# Antibody substitutions at a lysine-rich site on a bacterial DNA helicase

A surface that mixes charged and nonpolar side chains poses a double problem: a binder must cover the nonpolar groups while compensating any charges it takes out of water. This site on a bacterial DNA helicase was such a surface, largely helical, with lysines and acidic residues beside exposed hydrophobic ones. The binder was an antibody Fv. All structures and outcomes here were predicted rather than measured, and real binding may differ.

Target sequence: MAVEPEFFPQYDELPKEIKKKLKKQLSYLKDNPRHNSLQIHKLEGTDFLEFYIDKGYRCVFKQEGNVYKLYFVGTHKLIDRF

Starting design: VH: QVQLQESGPGLVKPSETLSLTCTVSGFSVSKYIHHWVRQAPGKGLEWLGVIDKKGDTDYNTPFTSRLTISVDTSKNQFSLKLSSVTAADTAVYYCAREQGAAMAHWGQGTLVTVSS VL: EIVLTQSPDFQSVTPKEKVTITCRASQSVVLFLHWYQQKPDQSPKLLIKHIEYLQSGIPSRFSGSGSGTDFTLTINSLEAEDAATYYCQQGFDEPLTFGQGTKLEIK

In silico complex, binder last:
Amino acid sequence: MAVEPEFFPQYDELPKEIKKKLKKQLSYLKDNPRHNSLQIHKLEGTDFLEFYIDKGYRCVFKQEGNVYKLYFVGTHKLIDRF
Amino acid sequence: QVQLQESGPGLVKPSETLSLTCTVSGFSVSKYIHHWVRQAPGKGLEWLGVIDKKGDTDYNTPFTSRLTISVDTSKNQFSLKLSSVTAADTAVYYCAREQGAAMAHWGQGTLVTVSS
Amino acid sequence: EIVLTQSPDFQSVTPKEKVTITCRASQSVVLFLHWYQQKPDQSPKLLIKHIEYLQSGIPSRFSGSGSGTDFTLTINSLEAEDAATYYCQQGFDEPLTFGQGTKLEIK
Repeated sequence: MAVEPEFFPQYDELPKEIKKKLKKQLSYLKDNPRHNSLQIHKLEGTDFLEFYIDKGYRCVFKQEGNVYKLYFVGTHKLIDRF
Repeated sequence: QVQLQESGPGLVKPSETLSLTCTVSGFSVSKYIHHWVRQAPGKGLEWLGVIDKKGDTDYNTPFTSRLTISVDTSKNQFSLKLSSVTAADTAVYYCAREQGAAMAHWGQGTLVTVSS
Repeated sequence: EIVLTQSPDFQSVTPKEKVTITCRASQSVVLFLHWYQQKPDQSPKLLIKHIEYLQSGIPSRFSGSGSGTDFTLTINSLEAEDAATYYCQQGFDEPLTFGQGTKLEIK
């Protein structure tokens, strides 16, 4: 699993409780990407995928070869502008 | 430029409270997550706790009853208080700022000796 | 609590040689594995965050690799200034923990 460098400032802006949920979701993405809580779906018209962190937060990622690469994390309002 | 500096008494008597302050410059203390880490002489690094942008704290398990981390935004500082100290609390104490989920910036460290 | 076990504890190394230090986690830390360098009487210095991302100002001879539970710090051509103790640290779950350290000395 890898990250785009611009991901780090977005992660730093997350509330502490959201950081904990993100870490749990990343474990699922690594071990069981079909876990129901992830609700992985494709962003229409792109090669990007999105998983749910919780009701208000999302993570945008892409599969690059055998590696998931994280691009953006934040509220779904901010992700809609991605 | 980003700087962190620990300050406080270098000698504390057993059963008393160890009190340290980290003064930060080049950034606002309220905009970043901060950690305290310590290192006993000749030993490895031990994470003590963290304070987030909202002032919420989490502490390492052995310290939950004795440790308080707080922030003073008007002074651009955050602080450590460790109560009921023993010789086992003798260490170099570091403050650190988180960036990109890692402890990217560290103070120089301050030695605190607990001795009767 | 996640335990990080480094190997070796100590290594004496000739300049210009390749050095490999390993860190094994007792459970997956996903990508939340960081490396620090600490020279005598100095504070720790972040070298690499999130397995492989080199900090600004760190020489390119340092690299990191691994996944999940098994991680490696590599120094491709050791220089005398690299004599230090190296720590891995996980940021996946609280309490945050460090490896026991690997001390490198120059022959």

Residues are numbered sequentially along each chain, without an antibody numbering scheme. At the start, the heavy chain met target Asp12, Glu13, Lys16 and Lys19, while the light chain covered target Met1, Val3, Phe8, Tyr11, Lys23 and Leu26. Each trial was made from, and compared with, the best design so far, called the parent.

Trial 1. Heavy D58Y with light F92L ranked lower than the parent. Heavy Asp58 had formed a salt bridge with target Lys16, and light Phe92 had rested against target Lys23. Losing either the charge or the ring could have mattered, but the variant could not be placed reliably on the target.

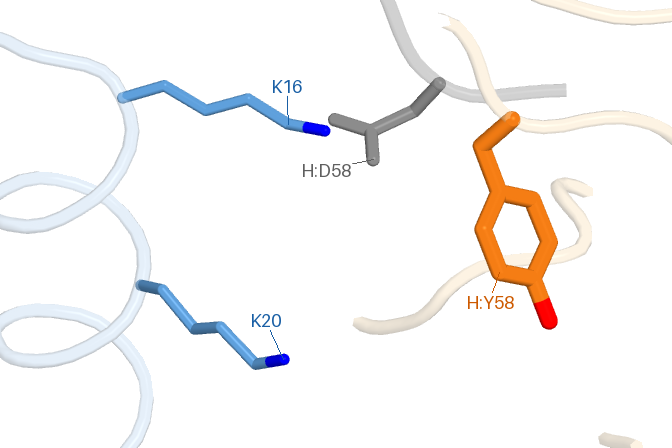
Heavy D58Y near target Lys16 and Lys20, with the old side chain gray, the new one orange and target residues blue. Each close-up shows one of several predicted models, with close polar atoms joined by dashes; a bond that most other predictions lack is treated as absent in the text.

Trial 2. Light V30W/Y53F came out behind in the prediction. Light Val30 had touched target Met1, while light Tyr53 had lain against target Val3 and Phe8 and hydrogen-bonded to the Val3 backbone. Tryptophan added bulk and phenylalanine lacked the hydroxyl, but with the new arrangement uncertain, neither could be singled out.

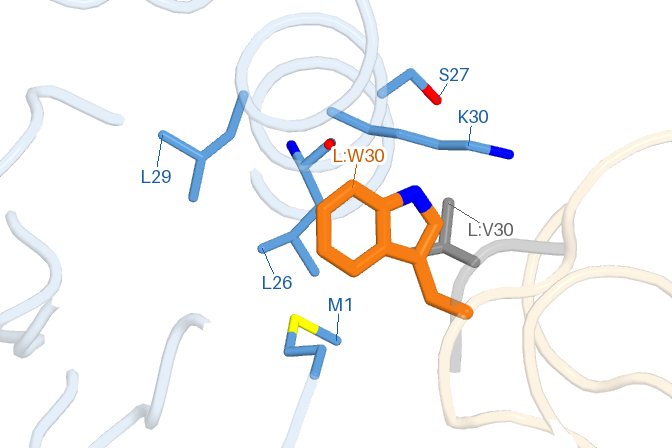
Light V30W with target Met1, Leu26, Ser27, Leu29 and Lys30.

Trial 3. Light V30F alone was expected to be a weaker binder. No dependable structure showed what became of the contact with target Met1. A rigid ring may have fitted poorly where the compact valine had sat.

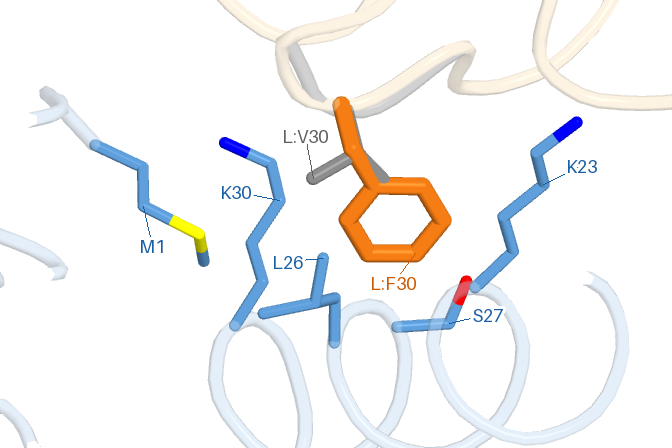
Light V30F overlaid on the parent's pose, with target Met1, Lys23, Leu26, Ser27 and Lys30.

Trial 4. Combining heavy K54F with light F32I lowered the ranking. Heavy Lys54 had only grazed target Glu17, whereas light Phe32 had packed against target Tyr11, Lys23 and Leu26. Isoleucine might not span that patch as a ring could, though the uncertain pose and the second substitution left this unproven.

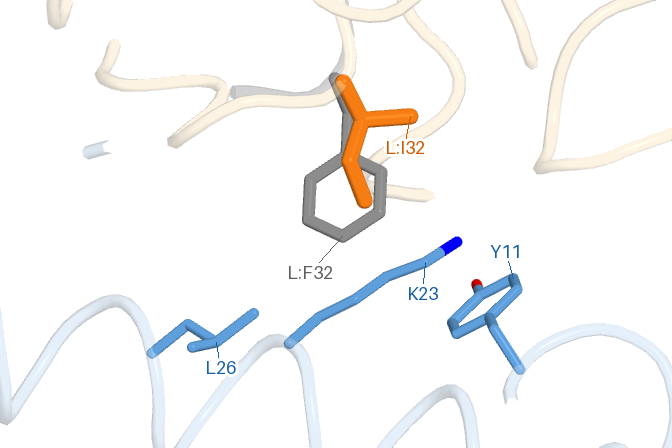
Light F32I overlaid on the parent's pose, with target Tyr11, Lys23 and Leu26.

Trial 5. Heavy D58W ranked below the parent. It replaced the carboxylate paired with target Lys16 by a large, neutral indole. The new contacts were unresolved, but the result suggested that this position benefited from a negative charge, a small side chain or both.

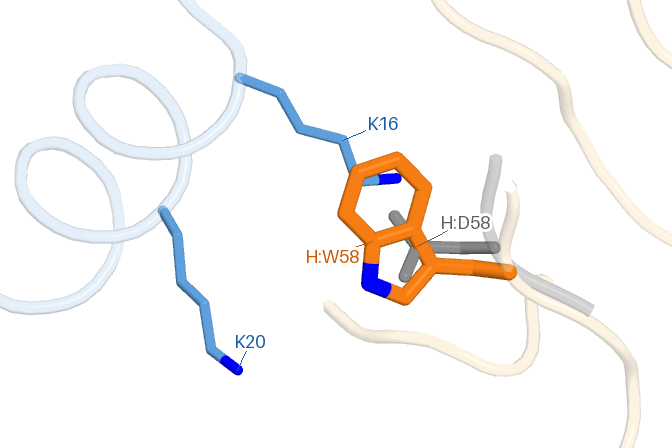
Heavy D58W beside target Lys16 and Lys20.

Trial 6. With light E52N, the design fell behind in the prediction. Light Glu52 had made only marginal contact with target Ala2, and the variant had no trustworthy placement. The contacts did not explain this result.

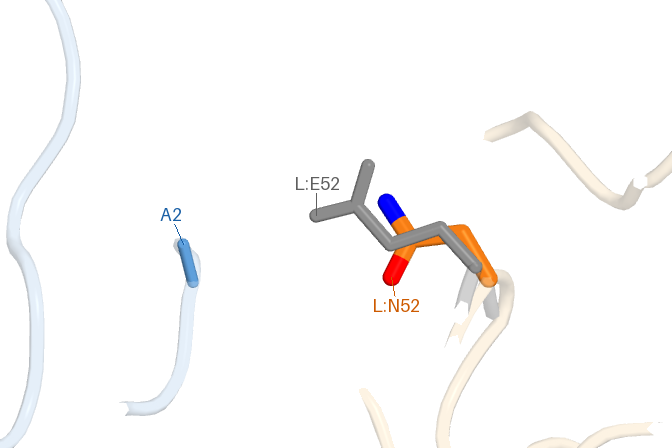
Light E52N beside target Ala2.

Trial 7. Light S28R was predicted to weaken binding. The serine had sat just within reach of target Lys30, and the arginine's position was uncertain. Repulsion between two positive side chains was a plausible cause.

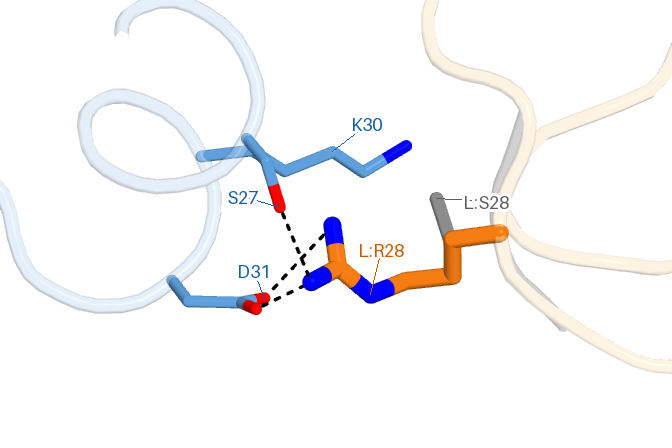
Light S28R with target Ser27, Lys30 and Asp31.

Trial 8. Light F92N ranked lower. The phenylalanine had lain against target Lys23, and lysine, despite its charged tip, has a hydrocarbon stem that suits an aromatic face. A small polar amide probably covered it less well, although no reliable pose confirmed this.

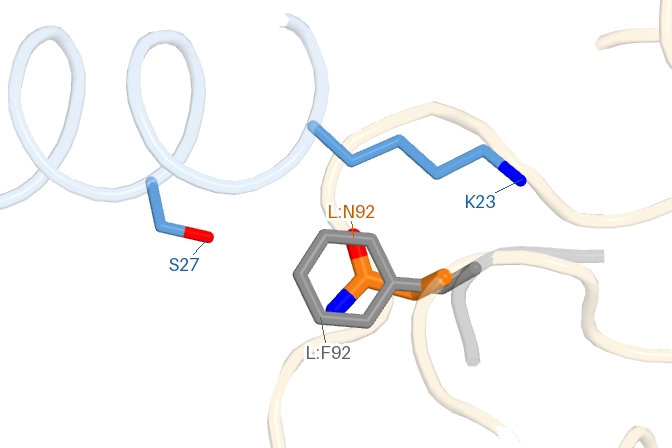
Light F92N with target Lys23 and Ser27.

Trial 9. The prediction put light V30S behind the parent. Serine offered less nonpolar surface for target Met1 than valine had, and its own contacts could not be assigned. Since phenylalanine had also ranked lower, the position seemed to prefer a modest hydrophobic side chain.

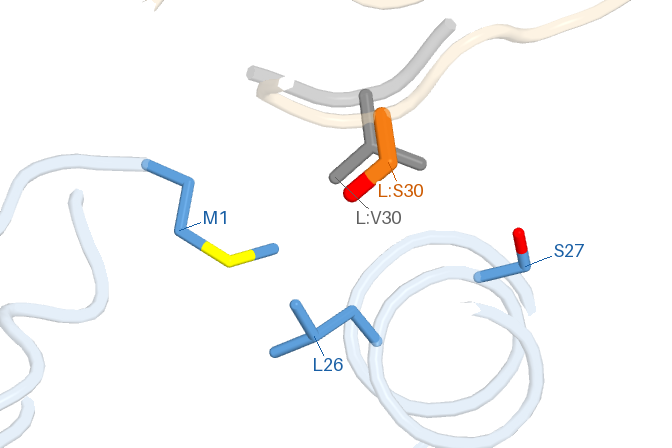
Light V30S with target Met1, Leu26 and Ser27.

Trial 10. Heavy D58N/G100I ranked far lower. Asparagine removed the charge facing target Lys16, and isoleucine replaced a glycine whose backbone had hydrogen-bonded to target Asp12. Glycine permits close approaches and backbone angles that branched residues resist, so the loop may have been disturbed. The complex was too uncertain to show this, and the two effects were not separated.

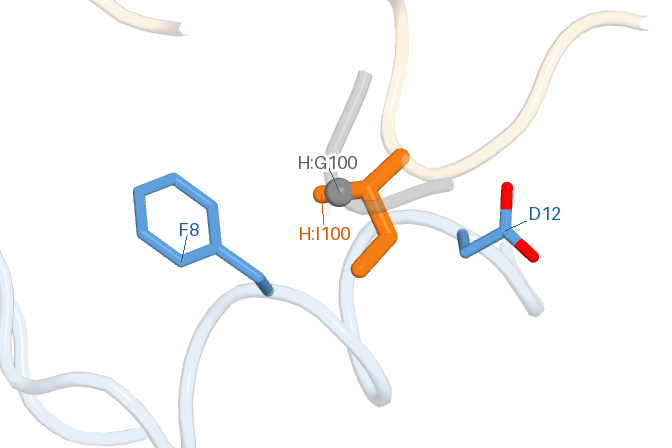
Heavy G100I with target Phe8 and Asp12.

Trial 11. Heavy D58Y with light S28E was expected to bind more weakly. A glutamate near target Lys30 could in principle have been attractive, but the tyrosine gave up the salt bridge to target Lys16. Neither new side chain could be located with confidence, so the glutamate's own effect remained unknown.

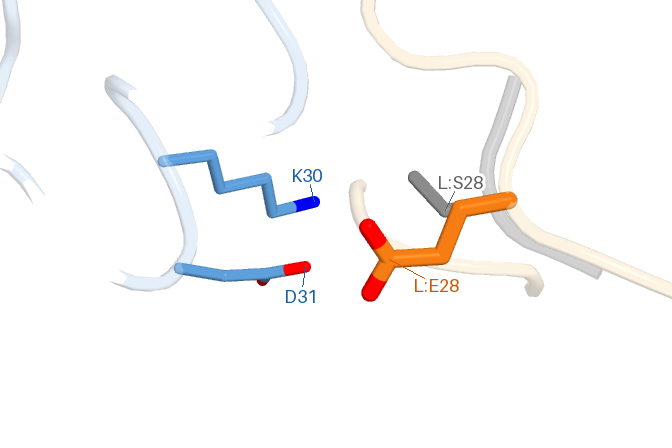
Light S28E with target Lys30 and Asp31.

Trial 12. Light G91D came out far ahead in the prediction and became the parent. Glycine and aspartate both made a backbone hydrogen bond to target Lys23, so the immediate contacts did not explain the gain. The likeliest inference was that the added negative charge complemented the lysine-rich surface. A later model carrying light Asp91 did show a salt bridge to target Lys23.

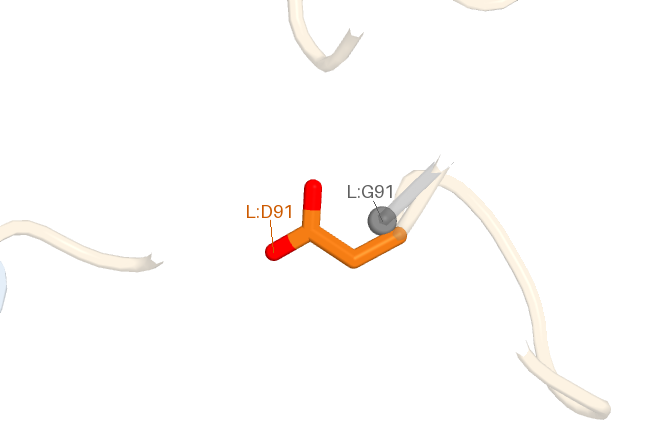
Light G91D, with no target residue close enough to be drawn.

Trial 13. Heavy K54H with light V30M ranked far below the new parent. Heavy Lys54 had no persistent target contact, while light Val30 still touched target Met1. The variant's binding geometry was unresolved. A poor fit for the longer methionine would agree with earlier substitutions there, but the histidine could also have contributed.

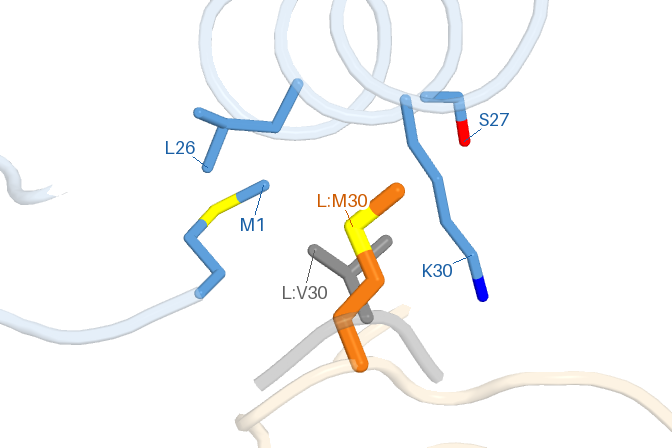
Light V30M with target Met1, Leu26, Ser27 and Lys30.

Trial 14. Heavy K53R with light F92L was expected to be a much weaker binder. The arginine kept the salt bridge to target Glu13 and packed against it, but hydrogen-bonded to the backbone of Glu13 instead of Asp12. Light Leu92 still met target Lys23. Elsewhere, light Leu31 lost target Val3, while heavy Asp52 reached target Lys16, heavy Asp58 paired with target Lys20, and light Val30 touched target Ser27. These mixed changes did not readily explain so large a drop.

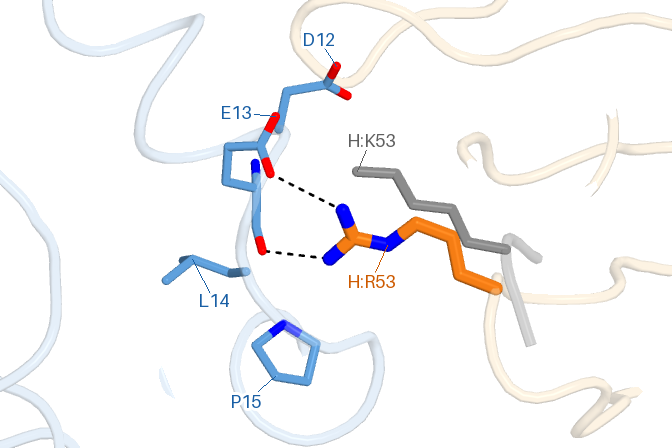
Heavy K53R with target Asp12, Glu13, Leu14 and Pro15.

Trial 15. Heavy I33L/A102P ranked higher, and both substitutions were carried forward. Heavy Ile33 had only brushed target Lys19, whereas leucine packed against target Lys16. Heavy Asp52 also met that lysine, and heavy Asp58 gained a salt bridge to target Lys20 while approaching the like-charged target Glu17. Heavy Ala101 lost its packing with target Tyr11 and its backbone hydrogen bond to target Asp12. Heavy position 102 had no lasting contact before or after. Leucine's different branching may have improved the fit, or proline may have stiffened its loop, but neither was tested alone.

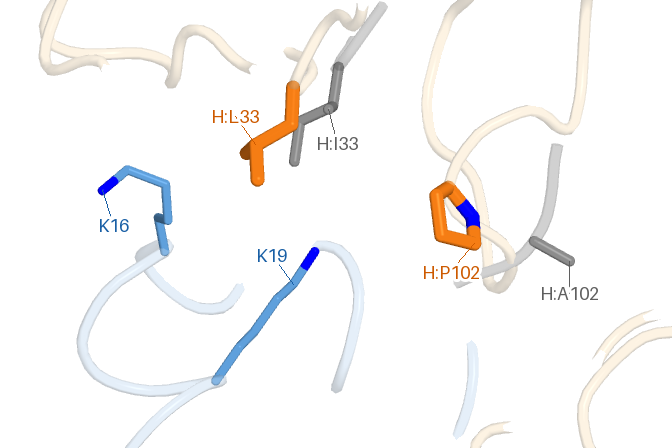
Heavy I33L/A102P with target Lys16 and Lys19.

Trial 16. Heavy D58I with light F92L came out behind. The isoleucine touched target Lys16 but forfeited the salt bridges to target Lys16 and Lys20. The leucine scarcely reached target Lys23 and Ser27, which phenylalanine had covered. Removing the like charge near target Glu17 and gaining a salt bridge from heavy Asp52 to target Lys16 apparently did not compensate.

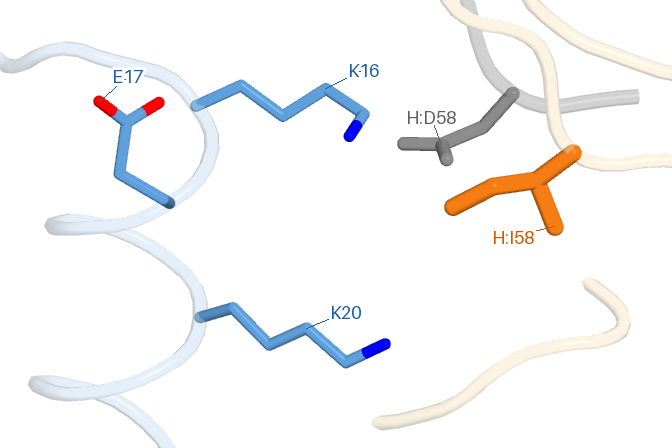
Heavy D58I with target Lys16, Glu17 and Lys20.

Trial 17. Heavy L33Y ranked about level with the parent and was not kept. Tyrosine retained the packing against target Lys16, extended it to Lys19, and hydrogen-bonded to the target backbone at Leu14 and Lys16. Heavy Asp58 no longer lay close to target Glu17, but heavy Glu98 approached the like-charged target Asp12. The new hydrogen bonds may merely have repaid the cost of taking polar groups out of water.

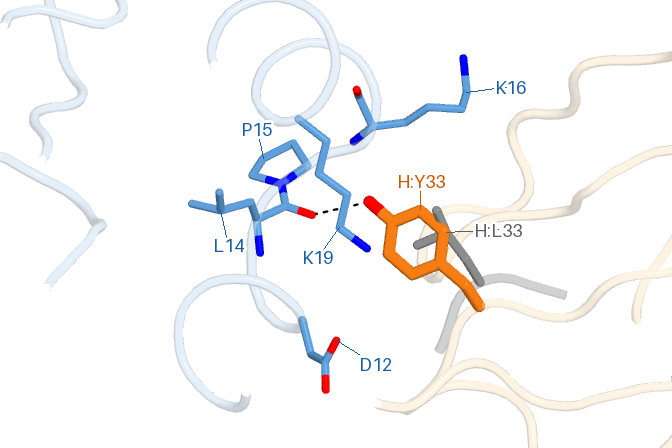
Heavy L33Y with target Asp12, Leu14, Pro15, Lys16 and Lys19.

Trial 18. Light L31M left the ranking essentially unchanged, and the parent was retained. Methionine lay against target Met1 and Val3 just as leucine had, suggesting that either nonpolar side chain could serve there.

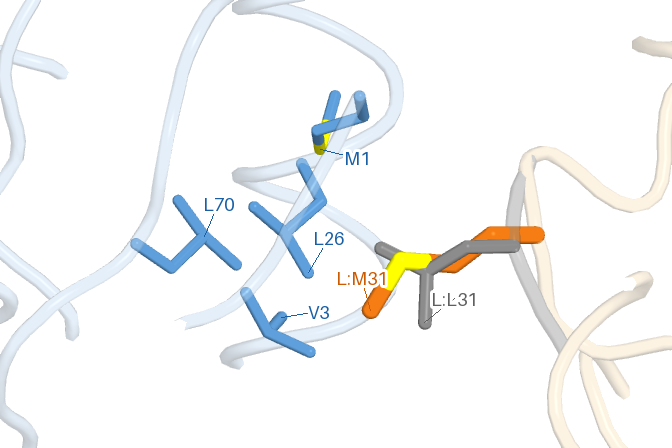
Light L31M with target Met1, Val3, Leu26 and Leu70.

The best design overall came from trial 15. It carried heavy I33L/A102P and light G91D, ranked far higher than the start, and had a confidently predicted interface.

Final design: VH: QVQLQESGPGLVKPSETLSLTCTVSGFSVSKYLHHWVRQAPGKGLEWLGVIDKKGDTDYNTPFTSRLTISVDTSKNQFSLKLSSVTAADTAVYYCAREQGAPMAHWGQGTLVTVSS VL: EIVLTQSPDFQSVTPKEKVTITCRASQSVVLFLHWYQQKPDQSPKLLIKHIEYLQSGIPSRFSGSGSGTDFTLTINSLEAEDAATYYCQQDFDEPLTFGQGTKLEIK

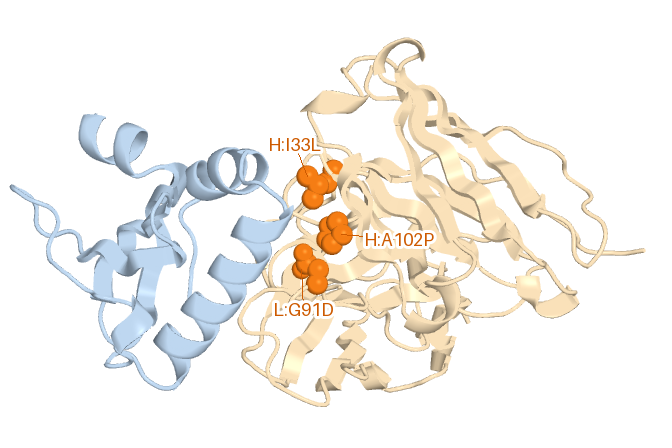
The final complex, with the target pale blue, the binder pale orange and the side chains that differ from the start as orange spheres.

The predictions favored acidic side chains facing this target's lysines. The clearest case was light Asp91 at target Lys23. In the final model, heavy Asp58 also paired with target Lys16 and Lys20, heavy Glu98 with target Lys19, and light Glu94 with target Lys20, although the two glutamates were never varied.

Around those charges, the predictions favored closely fitted nonpolar groups: aromatic light Phe32 and Phe92 against target Lys23, light Tyr53 over target Val3 and Phe8, and compact light Val30 at target Met1. Light position 31 accepted leucine or methionine, and heavy position 33 leucine or tyrosine alongside heavy Pro102. Heavy Lys53 and Gly100 supplied hydrogen bonds around target Asp12. Like light Phe32 and Tyr53, they were changed only in pairs of substitutions, so the case for keeping them was less direct.

The changes to avoid, as predicted, were replacing heavy Asp58 or light Glu52 with the neutral residues tried, placing arginine near target Lys30, removing the ring of light Phe92, and exchanging light Val30 for something bulky or polar.